Q: The target is a methyltransferase domain-containing protein from Actinomycetota, and the binder is a 63-residue minibinder.
Target sequence: MTHTHPPHPTTQPTEAADFWEARYRDSDRVWSGRPNPLLVREASDLTPGAALDLGCGEGADAVWLAARGWQVTGVDISPTALERAAAHAAEAGVGDRTTWERHELGATFPQGSFDLVNAQFLQSPVPLARERVLRQAADAVVAGGTLLIVMHGGWPSWQSEPPFEADFPTLEGTLAELALPEADWSVETMAAVRKECVSPQGAVGFREDNVWRLRRHRGRDQVRV
Starting binder sequence: SLDELFEEAEKVTESGIDPEMMELAYFHFYRKVSENPDPEKARKVLRKLQKLFLKWRRKYKNQ

In silico complex, binder last:
């Protein structure tokens, strides 16, 4: 008599958590410490404030932001990744500017409002979670703040035949999924950007990543005199 | 079929796919296996998929 009740319909998040945790527990991975290049490109001229780093992993982006003066909340599904991210922040001398929270994005989302919300290469085994998470990300941006999204735009140039059929969201499609009120948001960057890459066999080519930098307006508050 | 999906995943891991695309590949097969109407058979194959991709990752330690 091992089961007295039907299974709950929401067991899928457990499988995603198991995959990410097992991946981070693999001691053979080497942490590079390098932030994403498009984060560096798009955020270097922003005035530091509160930042949210979605899917922070072992903390390269969050540590880079913290080193530049941001107060960073990093979120990930993997407790192991978050423990390593906290250690990396401490080693970099920025531990007191970082906060780490476990979230399975799509099921839970951090509280708060941020001057920058950073979403680099978010992936999920549940396909509908991306739209929900990106809308929650937009909602978390303060007036005058920035939403930065980066996603892969396709296979690397040296991958002459796709190894499987993948759905790469388009620049316009992703913007449409966000459904941002045009009265309240400006598109500052929307582009496919080439990144040089090297295949496992050493062939040099490029990959295109899609970037969106979206600004939330400050609104039309009356100036008190 | 579940057996055919797993064989396809094995071929992808043997194809020299870009290590940065490992998560994309895993989630692609994860989603297709999860669409199977038999949840117990699907769960068994999902565990095999996890082992396959983690073994592949250990062979290629770097992005």
């Amino acid at each position: 008599m091992t089961h007295t009740h039907p299974p709950h319909p929401t067991t899928q998040p457990t499988e995603a958590a198991d995959f990410w945790e097992a991946r981070y527990r693999d001691s053979d991975r080497v942490w590079s410490g390098r932030p994403n290049p498009l984060l560096v490109r798009e955020a270097s001229d922003l005035t530091p404030g509160a930042a949210l780093d979605l899917g922070c992993g072992e903390g390269a982006d969050a540590v880079w932001l913290a080193a530049r003066g941001w107060q960073v909340t990093g979120v990930d599904i993997s407790p192991t990744a978050l423990e390593r991210a906290a250690a990396h922040a401490a080693e970099a001398g920025v531990g007191d500017r970082t906060t780490w929270e476990r979230h399975e994005l799509g099921a839970t989302f951090p509280q708060g409002s941020f001057d920058l919300v950073n979403a680099q290469f978010l992936q999920s085994p549940v396909p509908l979670a991306r739209e929900r998470v990106l809308r929650q990300a937009a909602d978390a941006v303060v007036a005058g703040g920035t939403l930065l999204i980066v996603m892969h735009g396709g296979w690397p140039s040296w991958q002459s035949e796709p190894p499987f059929e993948a759905d790469f969201p388009t620049l316009e499609g992703t913007l449409a999924e966000l459904a941002l009120p045009e009265a309240d948001w400006s598109v500052e960057t929307m582009a496919a950007v080439r990144k040089e890459c090297v295949s496992p066999q050493g062939a040099v080519g490029f990959r295109e990543d899609n970037v969106w930098r979206l600004r939330r307006h400050r609104g039309r508050d009356q100036v008190r005199v | 079929s579940l057996d055919e999906l797993f064989e396809e995943a094995e071929k992808v891991t043997e194809s020299g796919i870009d290590p940065e695309m490992m998560e994309l590949a895993y989630f692609h097969f994860y989603r297709k296996v999860s669409e199977n109407p038999d949840p117990e058979k699907a769960r068994k194959v999902l565990r095999k998929l996890q082992k396959l991709f983690l073994k592949w990752r250990r062979k290629y330690k770097n992005q």
Every structure and every outcome here comes from computation, with a prediction model judging changes in binding and no laboratory measurement behind them. Say Q50R is engineered into the binder, in the middle of helix 3. Gain, loss, or no real change in predicted binding?

A: No real change is predicted, so the parent sequence stays as it is. Binder Q50 rests against target F19. In the model, R50 keeps that contact, also touches target D18, and forms salt bridges with target E15 and D18. Elsewhere, binder L54 loses its contact with target A22. Arginine's positive charge suits this acidic patch, but the contacts don't show why the added salt bridges bring no predicted benefit.

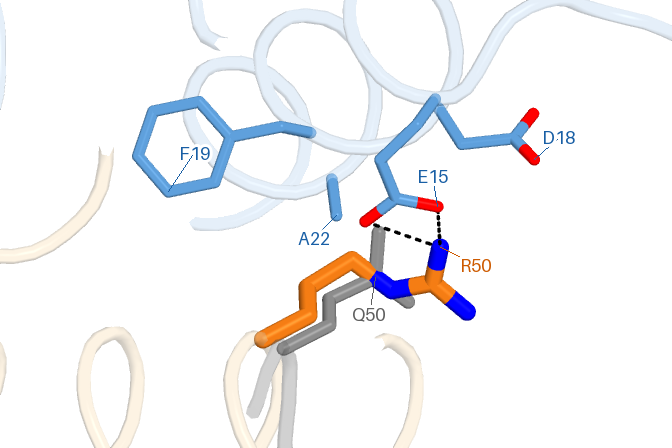
Close-up of Q50R with target residues E15, D18, F19 and A22. Only one of the repeated predictions is pictured each time, with dashes for its possible hydrogen bonds; only those that persist from model to model count as bonds in the text.

Q: The next step changes the loop just before helix 2. A binder at least as good as the parent sequence is needed. Does the D18N variant clear that bar?

A: No, it is predicted to fall short, so D18 stays. In the parent sequence, binder D18 touches target P156 and W158 and forms a salt bridge with target R207. The model cannot place N18 with any confidence. Asparagine is close to aspartate in size but has no charge, so the likely cost is the ionic pairing with R207.

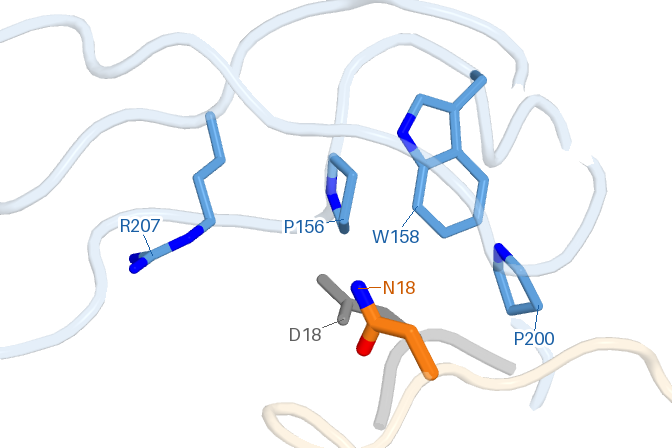
Close-up of D18N with target residues P156, W158, P200 and R207.

Q: Does the R43P variant, changed in the early part of helix 3, outperform the parent sequence at binding?

A: No, the two are predicted to perform alike, and R43P is not carried forward. Binder R43 only grazes target T11 and E15, and P43 has no lasting contact with the target. Binder M21, over in helix 2, also stops touching target P156. The likeliest reason for the level result is that R43 contributes little to the modelled interface, leaving little to lose.

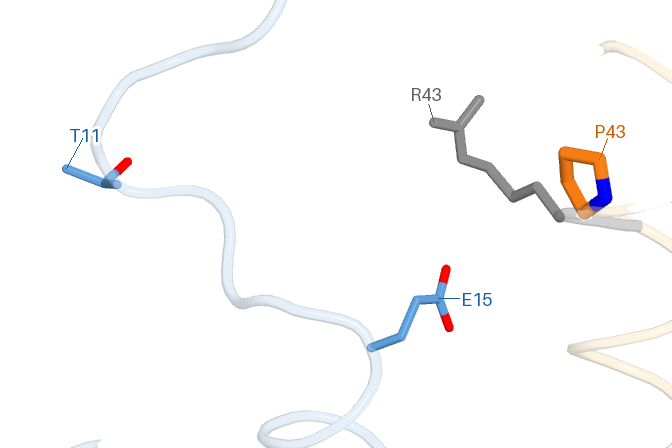
Close-up of R43P with target residues T11 and E15.

Q: Say E20Y is engineered into the binder, near the start of helix 2. Gain, loss, or no real change?

A: No real change is predicted, and the parent sequence keeps E20. That glutamate forms a salt bridge with target R207. Y20 gives up the charge pairing and lies against target F121 and H152 instead. The new contacts between aromatic rings may roughly repay the lost salt bridge.

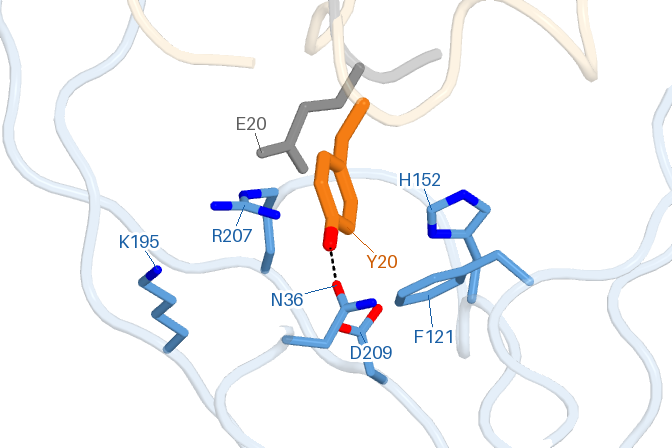
Close-up of E20Y with target residues N36, F121, H152, K195, R207 and D209.

Q: Now H28Y, in the middle of helix 2. Is this variant at least as good as the parent sequence?

A: Yes, it is predicted to match it, though a tie leaves the parent sequence unchanged. Binder H28 sits against target F164, and its side chain hydrogen-bonds to the backbone of target E165. Y28 still touches both residues, but without that hydrogen bond. Nearby, binder L24 gains target Q123, while binder R58 loses its packing against target D26. Both side chains are aromatic, which may be why the exchange beside F164 is tolerated.

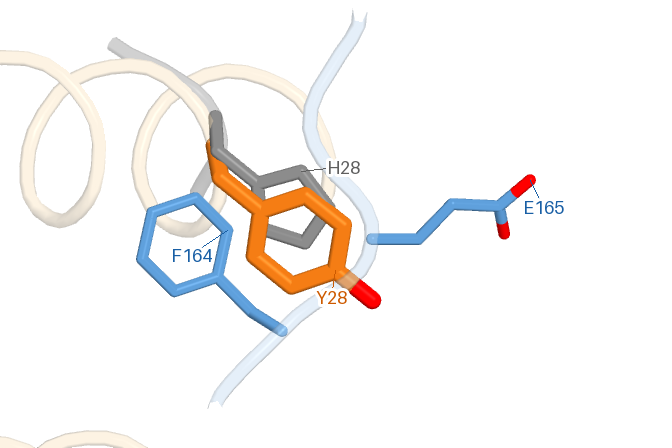
Close-up of H28Y with target residues F164 and E165.

Q: The next step makes two changes together in helix 2, M21R and E23H. Does the double variant outperform the parent sequence?

A: No, it is predicted to underperform, and neither change is kept. Binder M21 nestles against target H152, W155 and P156. Binder E23 touches target W20 and forms a salt bridge with target R23. Neither R21 nor H23 settles into a position the model trusts. The pair swaps a greasy side chain for a charged one and removes a negative charge facing R23. Either could be costly, and this step cannot say which matters more.

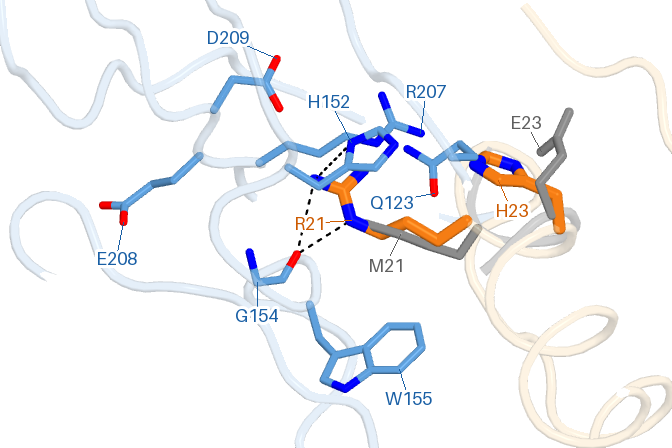
Close-up of M21R and E23H with target residues Q123, H152, G154, W155, R207, E208 and D209.

Q: Say G16D, in the loop before helix 2, and F27I, in helix 2 itself, are engineered in together. Gain, loss, or no real change?

A: A gain is predicted, and both changes are carried forward. Binder G16 merely sits near target W158, P200 and Q201. D16 makes a backbone hydrogen bond to target Q159 and another hydrogen bond to target Q201. I27 keeps the contacts F27 had with target F19, W20 and Q123 but gives up S124 and P125.

Around them, binder L24 gains target H152, Y30 gains F19 and L54 gains D26. Binder I17 loses W155 and P163, and D18 loses P156. The new polar contacts at D16 may help, but the two changes arrive together, so neither can be credited alone.

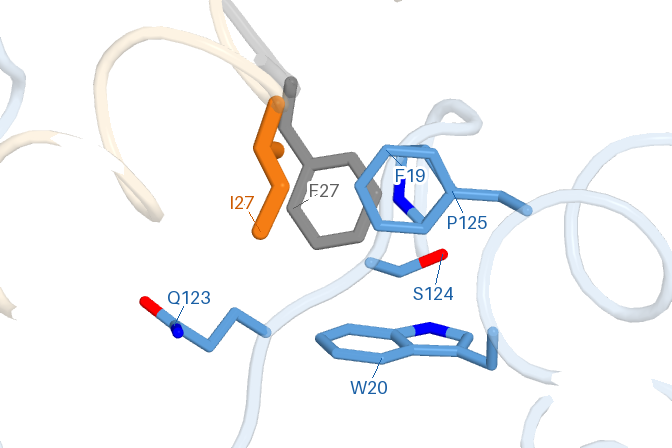
Close-up of F27I with target residues F19, W20, Q123, S124 and P125.

Q: The parent sequence now carries D16 and I27. Does R57F, toward the end of helix 3, give a binder at least as good?

A: Yes, and it is predicted to surpass the parent sequence, so F57 is carried forward. Binder R57 sits close to target R23, two positive charges side by side. F57 lies against target F19 and R23 instead. The probable benefit is twofold: the repulsion goes, and an aromatic ring meets F19.

Other contacts shift too. Binder S15 and I17 gain target P163, and Y30 gains A16. The D16 backbone hydrogen bond to Q159 disappears, as do E20's packing on R207 and I27's contact with F19.

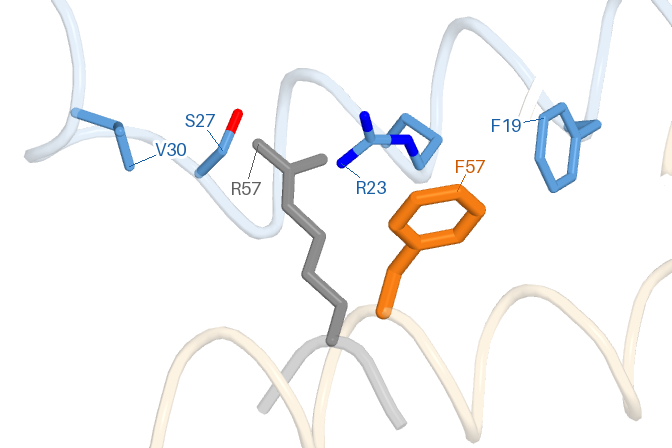
Close-up of R57F with target residues F19, R23, S27 and V30.

Q: With F57 now in the parent sequence, does the L46H variant, also in helix 3, outperform it?

A: No, they are predicted to perform alike, so L46 stays. Binder L46 touches a single target residue, E15, and H46 touches the same one. With the contact unchanged, a level result is unsurprising. Histidine's more polar ring appears to be tolerated here without adding anything.

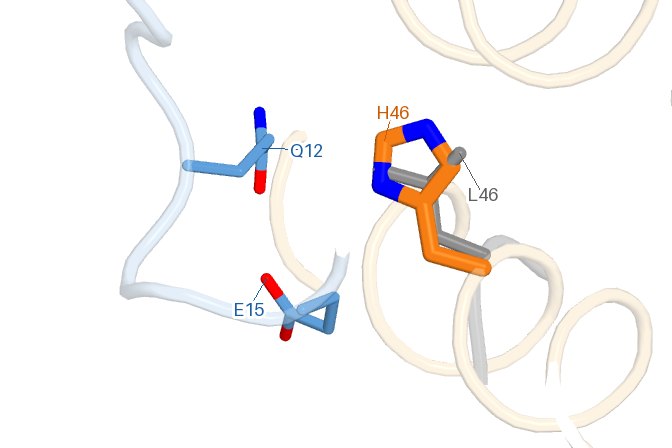
Close-up of L46H with target residues Q12 and E15.

Q: Say I17L, in the loop before helix 2, and E20A, near the start of that helix, are engineered in together. Gain, loss, or no real change?

A: No real change is predicted, and the parent sequence keeps I17 and E20. Binder I17 touches target W155 and P163, while L17 keeps only P163. Binder E20 lies against target H152 and forms a salt bridge with target R207. A20 is too small to do more than brush either residue. Leucine is as greasy as isoleucine, which may soften that swap, but the pair cannot show whether one change offsets the other.

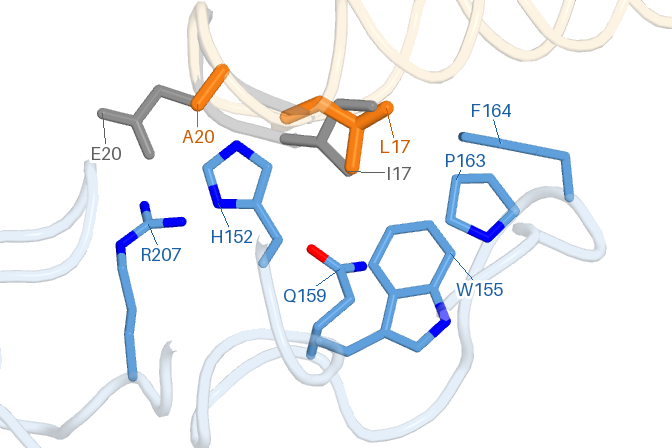
Close-up of I17L and E20A with target residues H152, W155, Q159, P163, F164 and R207.

Q: The next step returns to helix 3 with F57S. Is this variant at least as good as the parent sequence?

A: No, it is predicted to fall far short, so F57 stays. Binder F57 rests against target F19 and R23, whereas S57 only skims R23. Some contacts appear elsewhere: binder D18 reaches target P156, P19 reaches P200 and M22 reaches R23. Others go: S15 loses P163, E20 loses H152 and K61 loses S27. Serine is small and polar, so it probably cannot replace the broad greasy surface that phenylalanine offers F19.

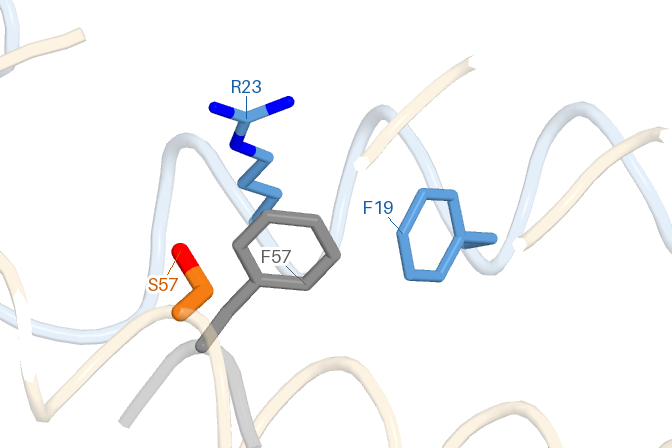
Close-up of F57S with target residues F19 and R23.

Q: Does D18W, in the loop before helix 2, outperform the parent sequence?

A: No, it is predicted to underperform, and D18 is kept. Binder D18 touches target P200 and forms a salt bridge with target R207. W18 touches more of the target, namely P156, W158, P200 and R207, but has no charge to pair with R207. Losing that pairing is the likely cost, as it may be for D18N.

There are knock-on shifts as well. Binder I27 gains target W20 and K61 gains D28, while E20 loses H152, M21 loses P156 and R58 loses its packing on D26.

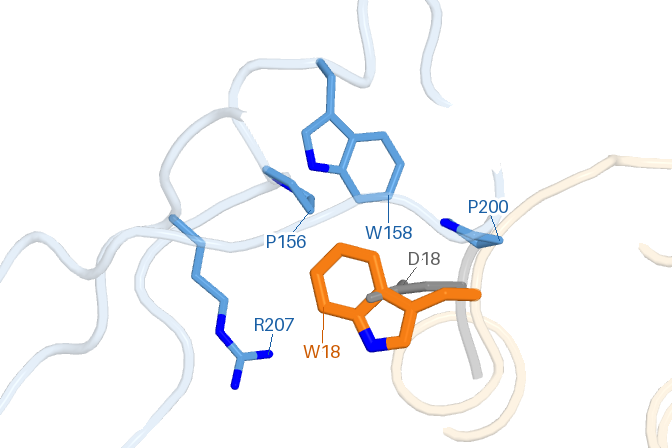
Close-up of D18W with target residues P156, W158, P200 and R207.

Q: Q50R comes round again, this time in a parent sequence carrying D16, I27 and F57. Gain, loss, or no real change?

A: A gain is predicted, and R50 is carried forward. Binder Q50 touches target D18 and F19. R50 keeps both, adds target E15 and forms a salt bridge with it, while binder E20 loses its contact with H152. A positive side chain beside acidic E15 is a plausible source of the gain. The same change made no real difference in the starting sequence, so its predicted value seems to depend on the surrounding residues, though the contacts don't reveal how.

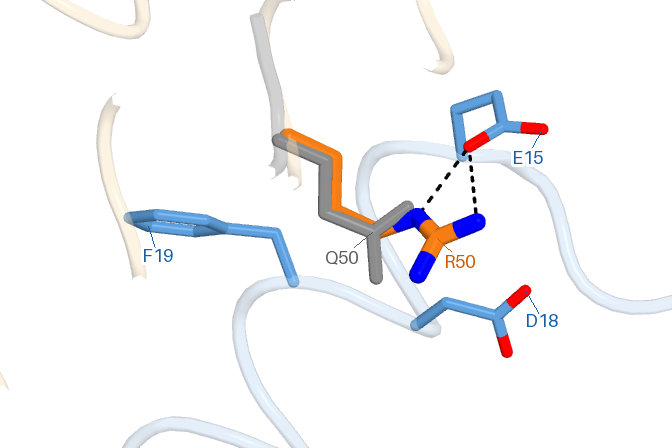
Close-up of Q50R in the newer parent sequence with target residues E15, D18 and F19.

Q: With R50 in place, the next step pairs A25Y in helix 2 with R58Y in helix 3. Is the double variant at least as good as the parent sequence?

A: No, it is predicted to fall far short, and both changes are dropped. Binder A25 touches only target F164. Y25 reaches W155, P163 and F164 and hydrogen-bonds to Q159. Binder R58 touches target D26 and forms a salt bridge with it, but Y58 touches D28 instead.

The whole binder also shifts on the target. D16 picks up hydrogen bonds to W158, S199 and Q201, while V12 loses P163 and F164 and S15 loses P163. The bulk of Y25 and the charge lost at R58 are both possible causes, and the step cannot separate them.

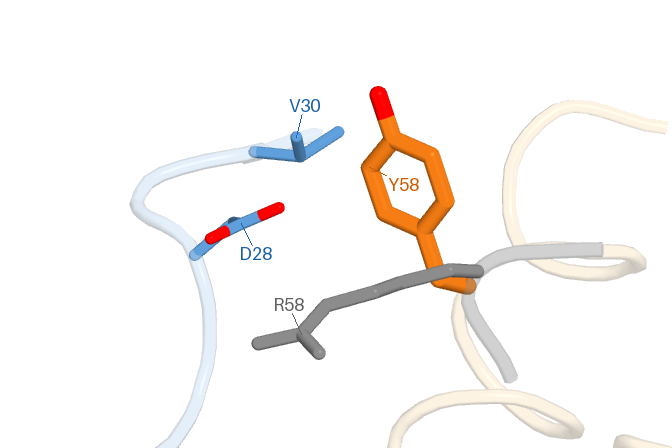
Close-up of R58Y, with the old binder laid onto the new pose, and target residues D28 and V30.

Q: Does R50V, back in the middle of helix 3, outperform the parent sequence?

A: No, it is predicted to underperform, so R50 stays. Binder R50 touches target E15, D18 and F19 and forms a salt bridge with E15. V50 still touches E15 and F19 but loses D18 and the salt bridge. Valine has no charge to offer E15, which probably accounts for the drop. Three contacts gained elsewhere don't prevent it: binder E20 with H152, M21 with F168, and a hydrogen bond from the Y30 side chain to the backbone of A16.

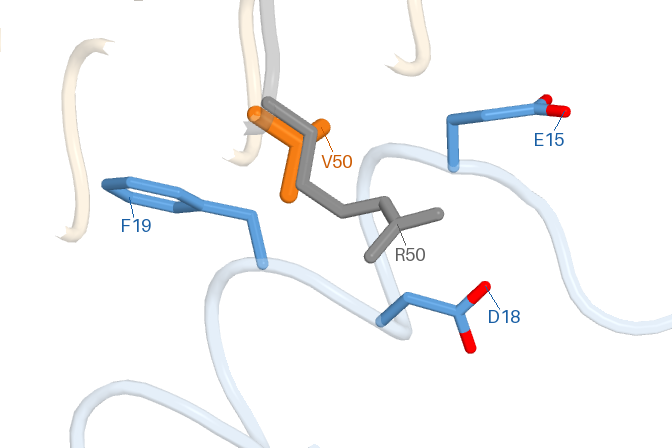
Close-up of R50V with target residues E15, D18 and F19.

Q: Say M21L is engineered into helix 2. Gain, loss, or no real change?

A: A loss is predicted, and M21 is kept. Binder M21 touches target H152, W155 and P156, and L21 touches all three plus R207, so the contacts at this position don't explain the result. Changes farther away might. Binder R31 loses its salt bridge with target D167, although its side chain gains a hydrogen bond to the backbone of P125. Binder S15 loses P163 and R47 loses E15.

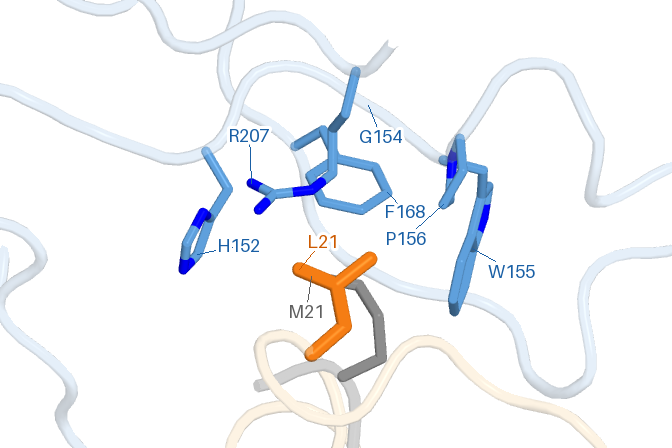
Close-up of M21L with target residues H152, G154, W155, P156, F168 and R207.

Q: Next is L24M, also in helix 2. Is it at least as good as the parent sequence?

A: Yes, it is predicted to match it, but a tie leaves L24 in place. Binder L24 touches target Q123, H152 and F168, while M24 keeps only F168. Binder M21 gains F168 but loses H152 and P156. Both side chains are greasy and similar in size, which may explain the tolerance, though the contacts alone would suggest a loss.

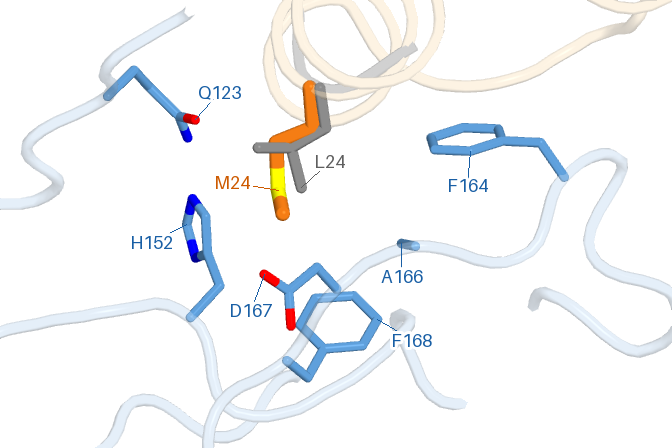
Close-up of L24M with target residues Q123, H152, F164, A166, D167 and F168.

Q: That is the last step. Which sequence is the overall best?

A: It is the parent sequence carrying G16D, F27I, R57F and Q50R. It is predicted to be far better than the start, with a confidently modelled interface.
Final binder sequence: SLDELFEEAEKVTESDIDPEMMELAYIHFYRKVSENPDPEKARKVLRKLRKLFLKWFRKYKNQ

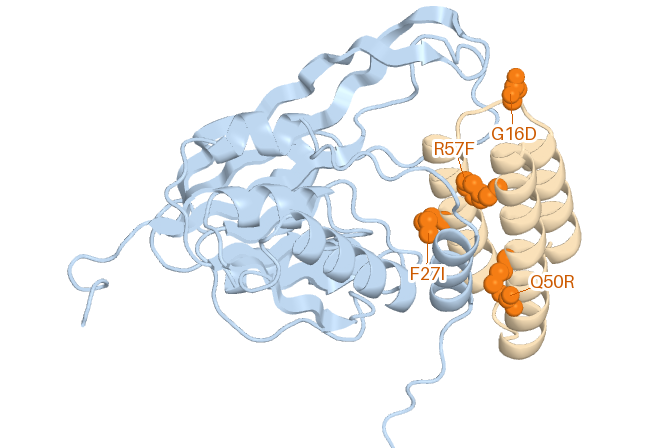
The whole final complex, with the target pale blue, the binder pale orange and the side chains that differ from the start shown as orange spheres.

Q: What does this target want from a binder, then?

A: The predictions favor matching charge at a few points around a greasy core. Binder position 18 should stay acidic to face target R207, since both neutral replacements fare worse, even the large tryptophan. Position 50 favors arginine beside target E15, at least once the other carried changes are present.

Position 57 wants a large aromatic side chain against target F19. Phenylalanine beats arginine there, and serine is far worse. Position 21 favors methionine against H152, W155 and P156: leucine falls short for unclear reasons, and arginine fails only alongside E23H.

Some lessons stay tentative because changes came in pairs. Aspartate at 16 and isoleucine at 27 help together. Keeping E23 near R23, a small residue at 25 and R58 near D26 looks prudent, but none of these is tested alone.

Other positions are forgiving: 43, 46, 24 and 28 each accept the one replacement tried, and 20 tolerates tyrosine, or alanine alongside I17L. The main things to avoid are losing the charge at 18, placing a small polar residue at 57, and assuming that more contacts mean stronger predicted binding.